Swapping side chains on a minibinder for a DUF6265 protein

The target is a DUF6265 domain-containing protein from a Flavobacteriales bacterium: MKNLFVLFVAFSFICSCAETDEMQFVKKLGGKWASEENENSRFFEEWEVLTNGNLRGKGFLLSDGVDTTVSEELKIEKIKNEIFYVATVKNENNNQPVKFLLVENDSQHLVFENKLHDFPQRIKYFFLSERELKVVVEGEYKGQNESNEMLLGKW

The starting binder has 68 residues: RVYLAYLMMLFSRLAPNPDVELIERRGNRLVYEPTDPDDDDVADLRRALEAFRAAGGRPPDVEFRRRR

Modelled complex:
């Protein structure tokens, strides 16, 4: 009975904590995020955590106070045992969504991937702190790896 | 497609392209001077800007000017 009971209790607590909401790290995207201003332009990404646990979002660029982006609807939703980043742009692809599967899901980062998309094929979110989010979009384009990143702060 | 990410990627390809010179940058206006008006990166960006406008966006004011 020496120290074995203590080890079992510790493992039980660890296992209990491991049974968690698969959307827990995705929900960290909730809120308003903004880039630094560059030449009177600032990028915003906003996410709303819905009551069903899914997310609805949008990304937009304000330039001289005017929204200059397309109407792009963003969602993150759980379908069965999978989580998808879903983007729909008016008047493109017959208004059909483009879906990216969540393939890396932890407290440090998220990776959404669609290997069949032309660009991007991966959308990555890095939780640098509670107030700092790095967004990386990347993929192969015309035989070359292209990657663009943006640092967002909580707004 | 994620339009903004694609558009940003196309602009980033122009910066190192020796055959496409940025000759004016003023606010939301950009003027490029390509050596070849049929440059592959230029053609891609033109199509993307047209698609962006058609989807209701307001992209930067981009002009491609022939060399003098």
């Amino acid at each position: 009975m020496k120290n074995l009971f203590v080890l079992f209790v510790a493992f039980s607590f660890i296992c209990s904590c491991a049974e968690t909401d698969e959307m827990q790290f995705v929900k960290k995207l909730g809120g308003k995020w903004a880039s630094e201003e560059n030449e009177n332009s600032r990028f915003f990404e906003e996410w709303e955590v819905l009551t069903n646990g899914n997310l609805r979002g949008k990304g937009f660029l304000l330039s001289d106070g005017v929204d200059t982006t397309v109407s792009e609807e963003l969602k993150i939703e759980k379908i069965k045992n999978e989580i998808f980043y879903v983007a729909t742009v008016k008047n493109e692809n017959n208004n059909q969504p483009v879906k990216f599967l969540l393939v890396e899901n932890d407290s440090q980062h998220l990776v959404f991937e669609n290997k069949l998309h032309d660009f991007p094929q991966r959308i990555k979110y890095f939780f640098l702190s509670e107030r700092e989010l790095k967004v990386v979009v990347e993929g192969e384009y015309k035989g070359q790896n292209e990657s663009n990143e943006m640092l967002l702060g909580k707004w | 497609r994620v339009y903004l990410a694609y558009l940003m990627m196309l602009f980033s390809r122009l910066a190192p392209n020796p055959d496409v010179e940025l000759i004016e940058r003023r606010g939301n206006r950009l003027v490029y001077e390509p050596t070849d008006p049929d440059d592959d990166d230029v053609a891609d960006l033109r199509r993307a800007l047209e698609a962006f406008r058609a989807a209701g966006g307001r992209p930067p004011d981009v002009e491609f000017r022939r060399r003098r």

The site is a stretch of target strands and the loops around them. The binder's first helix lies across the target's Phe43, Phe100, Phe119, Tyr141 and Met150. Its second helix and the loop after it reach target Lys142 and the segment from Thr68 to Val70.

Every structure and outcome here is a computed prediction, unverified by experiment. Each variant is compared with the template, the best design up to that point. Swaps always refer to the binder.

The first variant combines p.Met8Tyr and p.Phe52Tyr. Met8 rests against target Met150, and Phe52 against target Thr68, Thr69 and Val70. It ranks about level with the template, which stays. Tyr52's hydroxyl bonds to the Thr68 backbone, but Tyr8 loses Met150, so a gain and a loss may cancel.

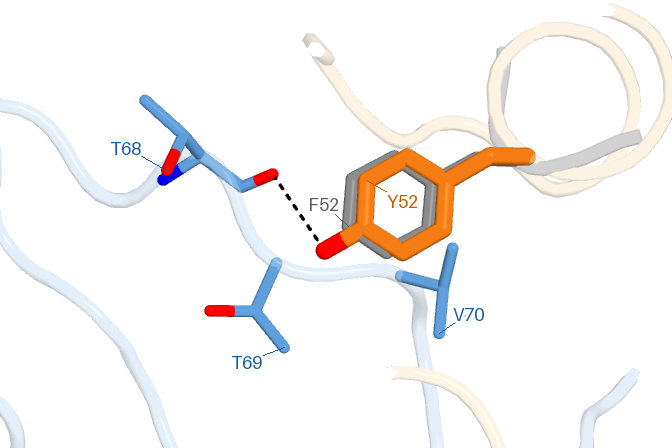
p.Phe52Tyr beside target Thr68, Thr69 and Val70, with the old side chain gray, the new one orange and target residues blue. Here and below, any dashes link polar atoms that lie close in one sampled model; a bond that most other predictions lack is treated as absent in the text.

Next, p.Val2Lys and p.Leu4Ile change first-helix residues that touch target Phe100 and Phe43, respectively. The variant ranks far worse, and the model cannot place it reliably. A charged lysine may suit that oily patch poorly.

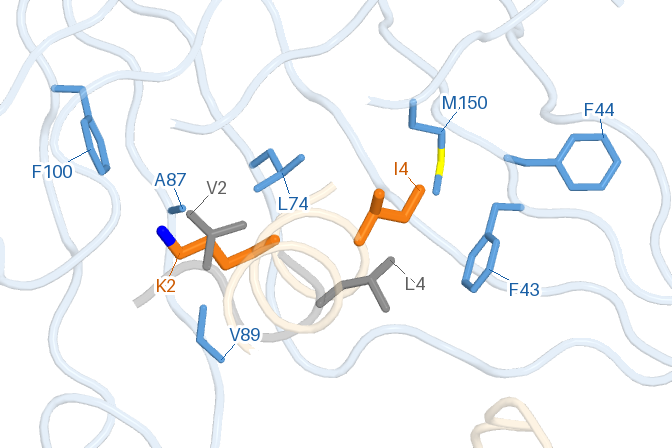
p.Val2Lys and p.Leu4Ile with target Phe43, Val89 and Phe100.

With p.Ser12His and p.Gly27Asp, the changes fall at the edges: Ser12 grazes target Glu146 and Asn148, and loop residue Gly27 grazes target Glu39. This ranks far worse too, with no dependable binding mode. Such faint contacts explain little, though Asp27 could repel Glu39.

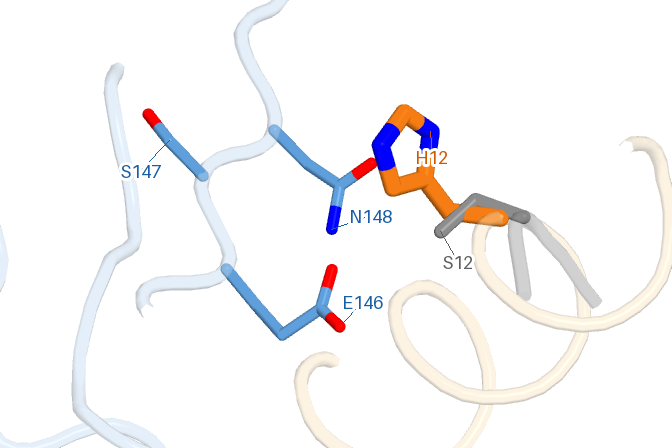
p.Ser12His overlaid near target Glu146 and Asn148.

Another variant pairs p.Arg1Met, at the tip that brushes target Glu72, with p.Met8Arg, over target Met150. The ranking holds steady, and the template is kept. Met1 meets target Phe43 and Val135 and makes a backbone hydrogen bond to Glu72. Arg8 still touches Met150, probably through its long hydrocarbon stem.

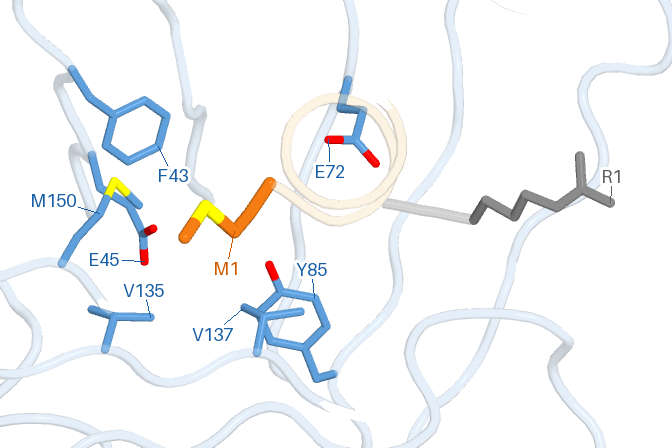
p.Arg1Met overlaid with target Phe43, Glu72 and Val135.

The swaps p.Leu10Gly and p.Gly56Ala alter a residue leaning on target Tyr141 and a loop glycine just reaching target Thr69. The result ranks far worse, its placement uncertain. Glycine would uncover the Tyr141 ring and may loosen the helix.

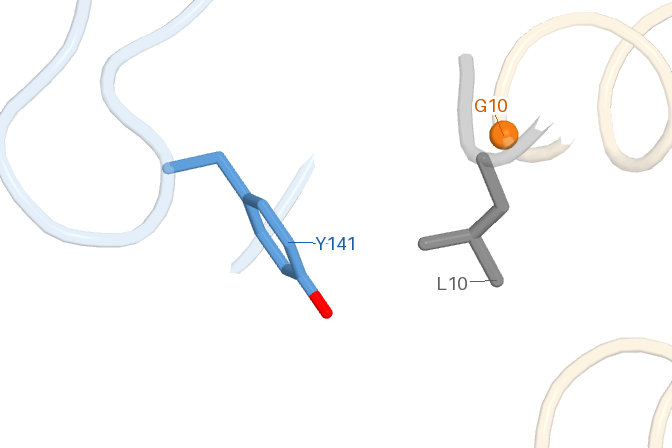
p.Leu10Gly overlaid beside target Tyr141.

Then p.Arg1Ala joins p.Phe52Tyr, changing the tip near target Glu72 and the second-helix ring against target Thr68 to Val70. This ranks better, and the template takes on both swaps. Ala1's backbone bonds to Glu72, while Tyr52 bonds to the Thr68 backbone and keeps Thr69 and Val70. Each bond appeared earlier in a tied variant, so the gain may come from combining them or from keeping Met8.

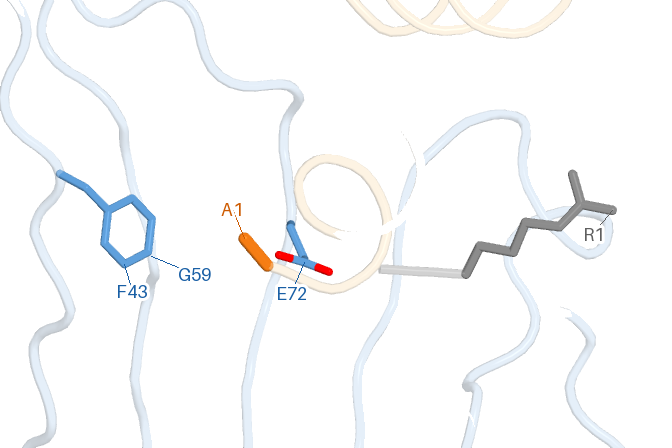
p.Arg1Ala overlaid with target Phe43, Gly59 and Glu72.

Along the first helix, p.Leu4Ile, p.Ala5Asp and p.Met8Gln replace residues touching target Phe43, Val137 and Met150, in that order. The variant ranks worse. Ile4 reaches more of the target, and Asp5 and Gln8 hydrogen-bond to target Asn148. But the binder moves, breaking the bonds from its Tyr6 to target Tyr141 and its Tyr52 to target Thr68. The new contacts apparently fail to compensate.

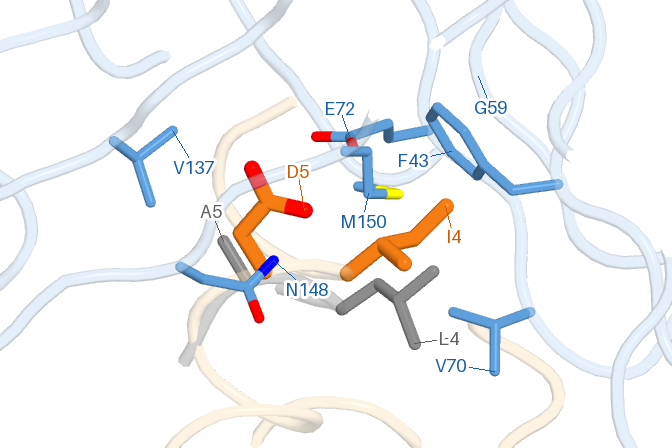
p.Leu4Ile and p.Ala5Asp among target Phe43, Val137 and Asn148.

Now take p.Leu4Arg, p.Leu10Phe and p.Arg58Ile. The leucines contact target Phe43 and Tyr141, and loop residue Arg58 lies along target Thr68, bonded backbone to backbone. Together they rank far worse and leave the docking unresolved. A charge against Phe43 is one plausible cause.

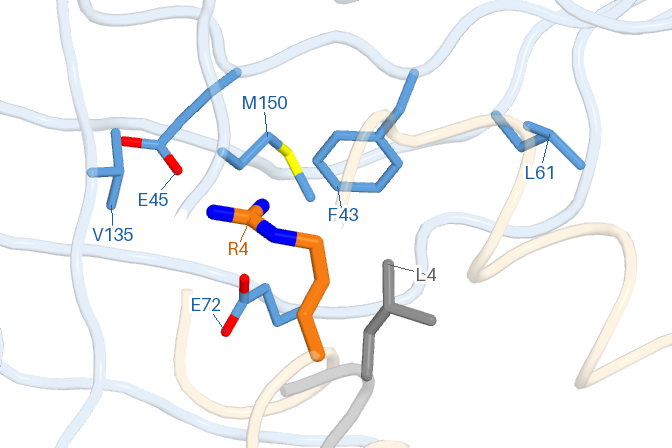
p.Leu4Arg near target Phe43, Leu61 and Glu72.

In p.Asp40Glu with p.Gly57Leu, the old residues only skim the target, Asp40 at Lys142 and Gly57 at Thr68 to Val70. The pair ranks far worse, without a trustworthy complex. The binder's loop may need glycine's flexibility.

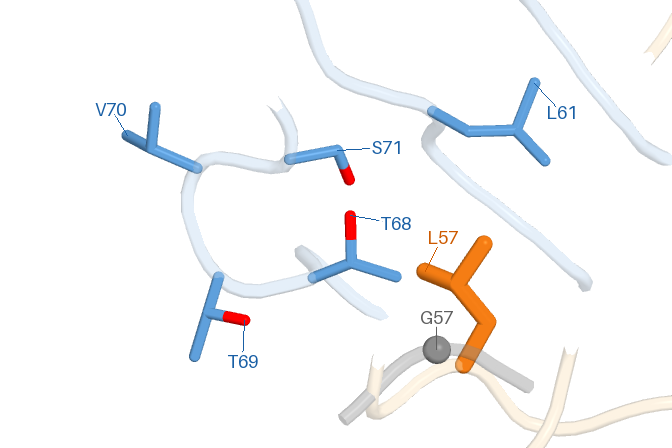
p.Gly57Leu beside target Thr68, Thr69 and Val70.

The next variant carries p.Ala5Gly, p.Met9Gln and p.Arg13Tyr. Ala5 touches target Val137, Met9 nestles among target Phe119, Tyr141 and Glu146, and Arg13 lines Tyr141 while forming a salt bridge with Glu146. It ranks far worse and finds no clear position. Losing both oily surface and a charge pair probably hurts.

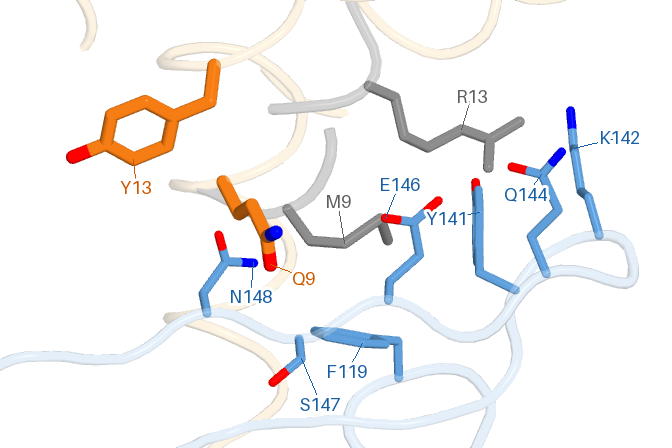
p.Met9Gln and p.Arg13Tyr overlaid with target Phe119, Tyr141 and Glu146.

Consider p.Ala1Met, p.Tyr3Leu and p.Met9Arg. Ala1 bonds to target Glu72, Tyr3 covers target Val70, Val89 and Glu92, and Met9 sits by target Phe119 and Tyr141. The trio ranks far worse, with the complex in doubt. Met1 was tolerated before, which points tentatively to the other two.

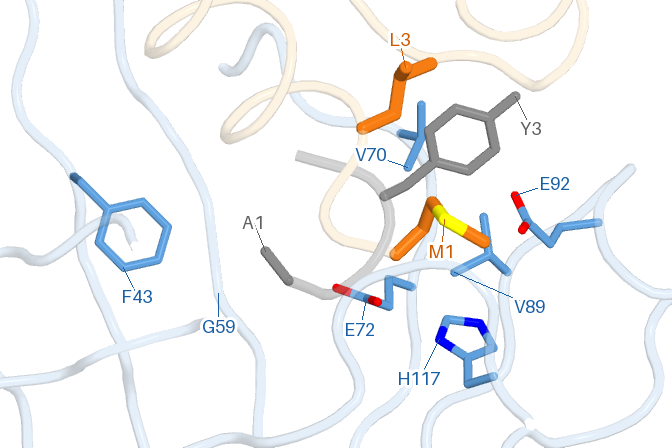
p.Ala1Met and p.Tyr3Leu overlaid with target Val70, Glu72 and Val89.

Then come p.Ser12Met, at the fringe by target Glu146 and Asn148, and p.Asp44Leu. On the second helix, Asp44 hydrogen-bonds to target Tyr141 and pairs with target Lys142. This ranks far worse, and no placement is convincing. Leucine can make neither polar link, a likely cost.

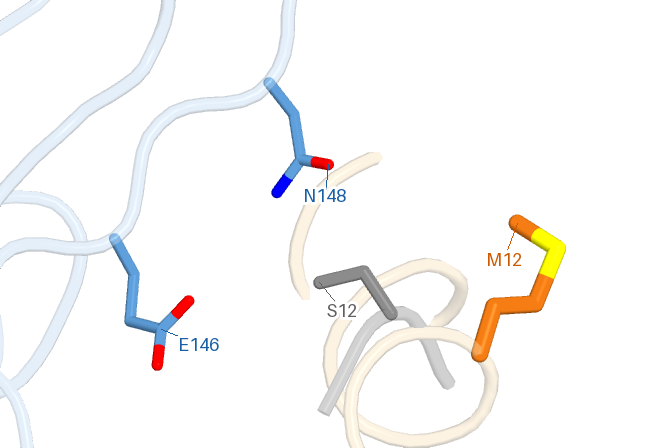
p.Ser12Met overlaid near target Glu146 and Asn148.

The swaps p.Tyr3Ile and p.Arg58Leu replace the ring over target Val70 and Val89 and the arginine along target Thr68. They rank far worse, again with uncertain docking. Short, branched side chains may fit these spots poorly.

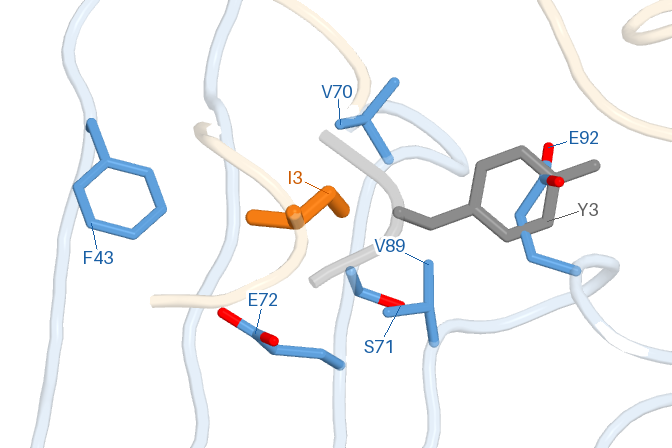
p.Tyr3Ile with target Val70, Val89 and Glu92.

In p.Gly27Ala with p.Asp40Glu, Gly27 has no lasting contact in this template, and Asp40 just reaches target Lys142. The variant ranks far worse and cannot be positioned with confidence. The contacts do not say why, though both replacements of Gly27 could strain its loop.

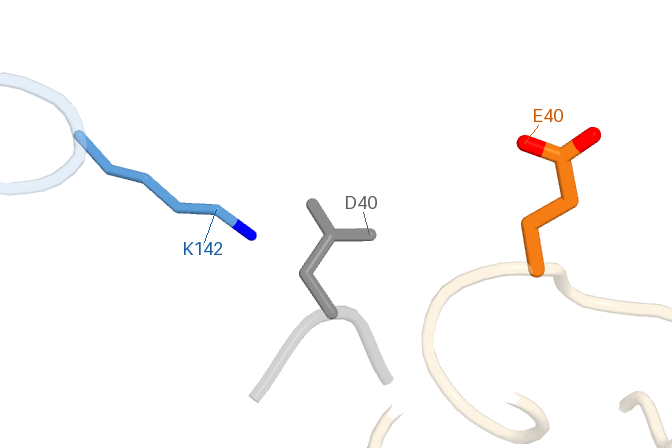
p.Asp40Glu overlaid beside target Lys142.

Next are p.Arg25Met, at a strand residue salt-bridged to target Glu39, and p.Ala54Val, at a second-helix residue clear of the target. The outcome ranks far worse. Neither new residue holds a contact, the binder slides, and its Tyr6 loses the bond to target Tyr141. The salt bridge may help set the binder's orientation.

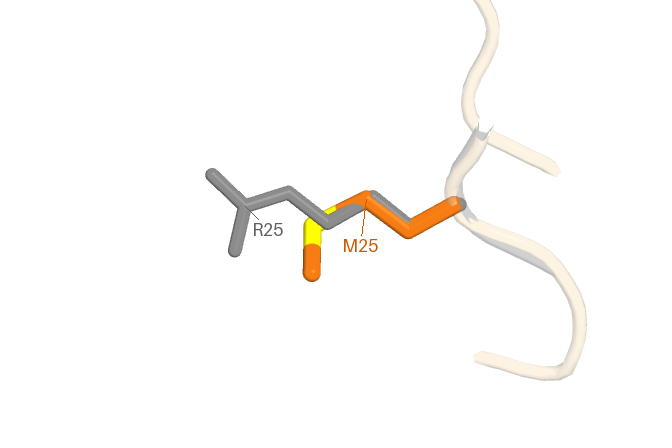
p.Arg25Met overlaid, with no target residue close enough to draw.

Another variant brings p.Met8Leu over target Met150, p.Asp44Glu at the link to target Tyr141 and Lys142, and p.Gly56Arg near target Thr69. It ranks far worse, with no reliable arrangement. Glu44 keeps the charge, so its length could matter, but so could either companion swap.

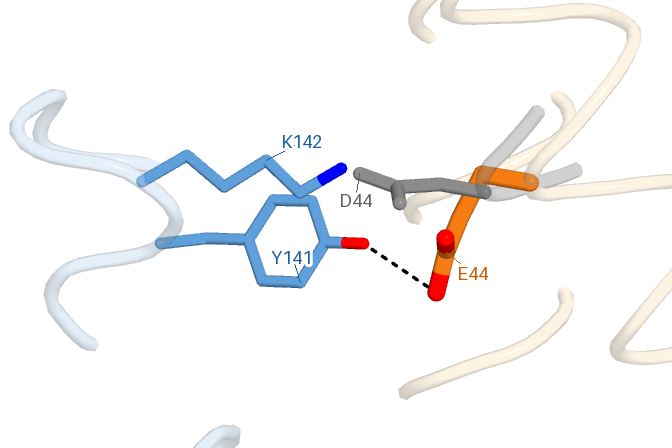
p.Asp44Glu with target Tyr141 and Lys142.

Now p.Tyr3Lys, p.Pro34Val and p.Asp40Glu go in together. Tyr3 lies on target Val70, Val89 and Glu92, strand residue Pro34 has no stable contact, and Asp40 grazes target Lys142. This ranks far better, and all three swaps enter the template. Lys3 keeps both valines and adds contact and a backbone bond with target Glu72, whose negative charge may suit it. The longer Glu40 forms a salt bridge with Lys142, Val34 stays off the interface, and binder Tyr52 moves its bond to the target's Val70 backbone. Glu40 also appeared in two variants that ranked far worse, so no swap can take sole credit.

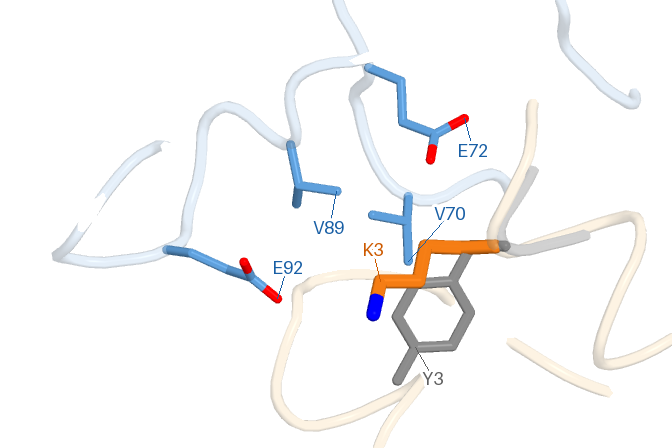
p.Tyr3Lys among target Val70, Glu72, Val89 and Glu92.

On that template come p.Lys3Leu, p.Met9Phe and p.Ala55Arg. Lys3 spans target Val70, Glu72 and Val89, Met9 meets target Phe119, Tyr141 and Glu146, and Ala55 touches target Val70. The combination ranks far worse. Phe9 keeps the same neighbors, but Leu3 and Arg55 both lose Val70 as the binder resettles. Extra bulk at 9 or 55 may push it out of place.

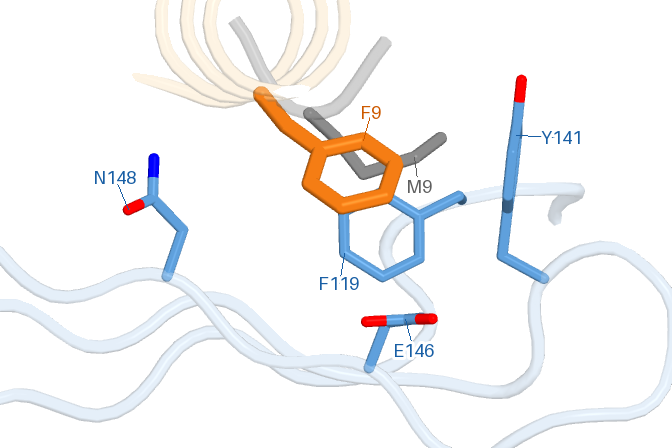
p.Met9Phe with target Phe119, Tyr141 and Glu146.

With p.Ala5Lys and p.Tyr6Phe, the changes hit an alanine against target Pro120 and Val137 and a tyrosine that touches target Phe119 and bonds to target Tyr141. This ranks far worse. Lys5 gains a salt bridge to target Glu45, but Phe6 lacks the hydroxyl for the Tyr141 bond. The binder shifts, bringing its Arg47 near the like-charged target Lys142. Crowding at 5 and the missing bond may both contribute.

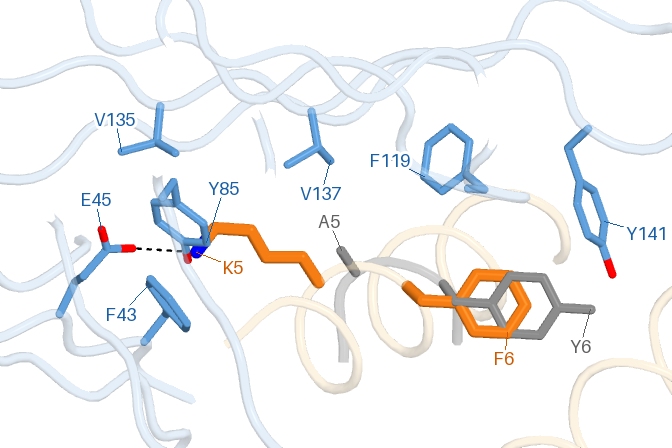
p.Ala5Lys and p.Tyr6Phe with target Glu45, Phe119, Val137 and Tyr141.

The best design overall carries p.Arg1Ala, p.Tyr3Lys, p.Pro34Val, p.Asp40Glu and p.Phe52Tyr. It ranks far better than the start, and its predicted interface is confident.

Its sequence is: AVKLAYLMMLFSRLAPNPDVELIERRGNRLVYEVTDPDDEDVADLRRALEAYRAAGGRPPDVEFRRRR

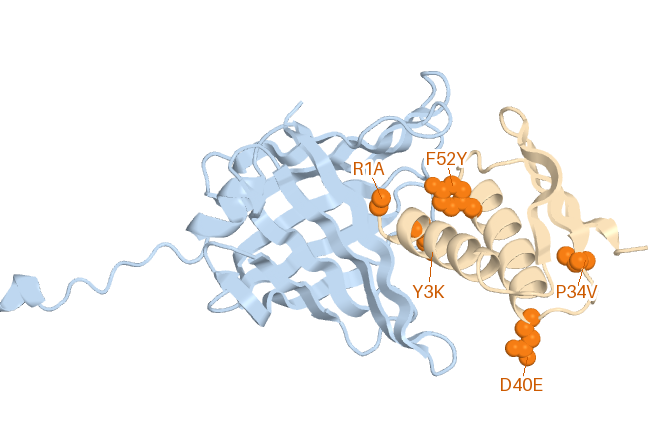
The final complex, with the target pale blue, the binder pale orange and side chains that differ from the start as orange spheres.

Since the swaps always came in groups, the lessons for single positions are inferences. The predictions favor a first helix with nonpolar Val2, Leu4 and Met8 against target Phe100, Phe43 and Met150, a small Ala5 over target Val137, and a long Lys3 by target Glu72. They also favor surrounding target Tyr141 with the binder's oily Met9 and Leu10 and hydrogen bonds from Tyr6 and Asp44.

At the rim, the favored charges complement the target's: binder Arg13 for Glu146, Arg25 for Glu39, and Glu40 and Asp44 for Lys142. The target's Thr68 to Val70 segment appears to suit the binder's Tyr52 hydroxyl, small Ala55 and Arg58. The predictions argue against charges at binder positions 2, 4, 5 and 9, branched oily residues at 3 and 58, replacing the loop glycines at 27, 56 and 57, and giving up the bond from binder Tyr6 to target Tyr141.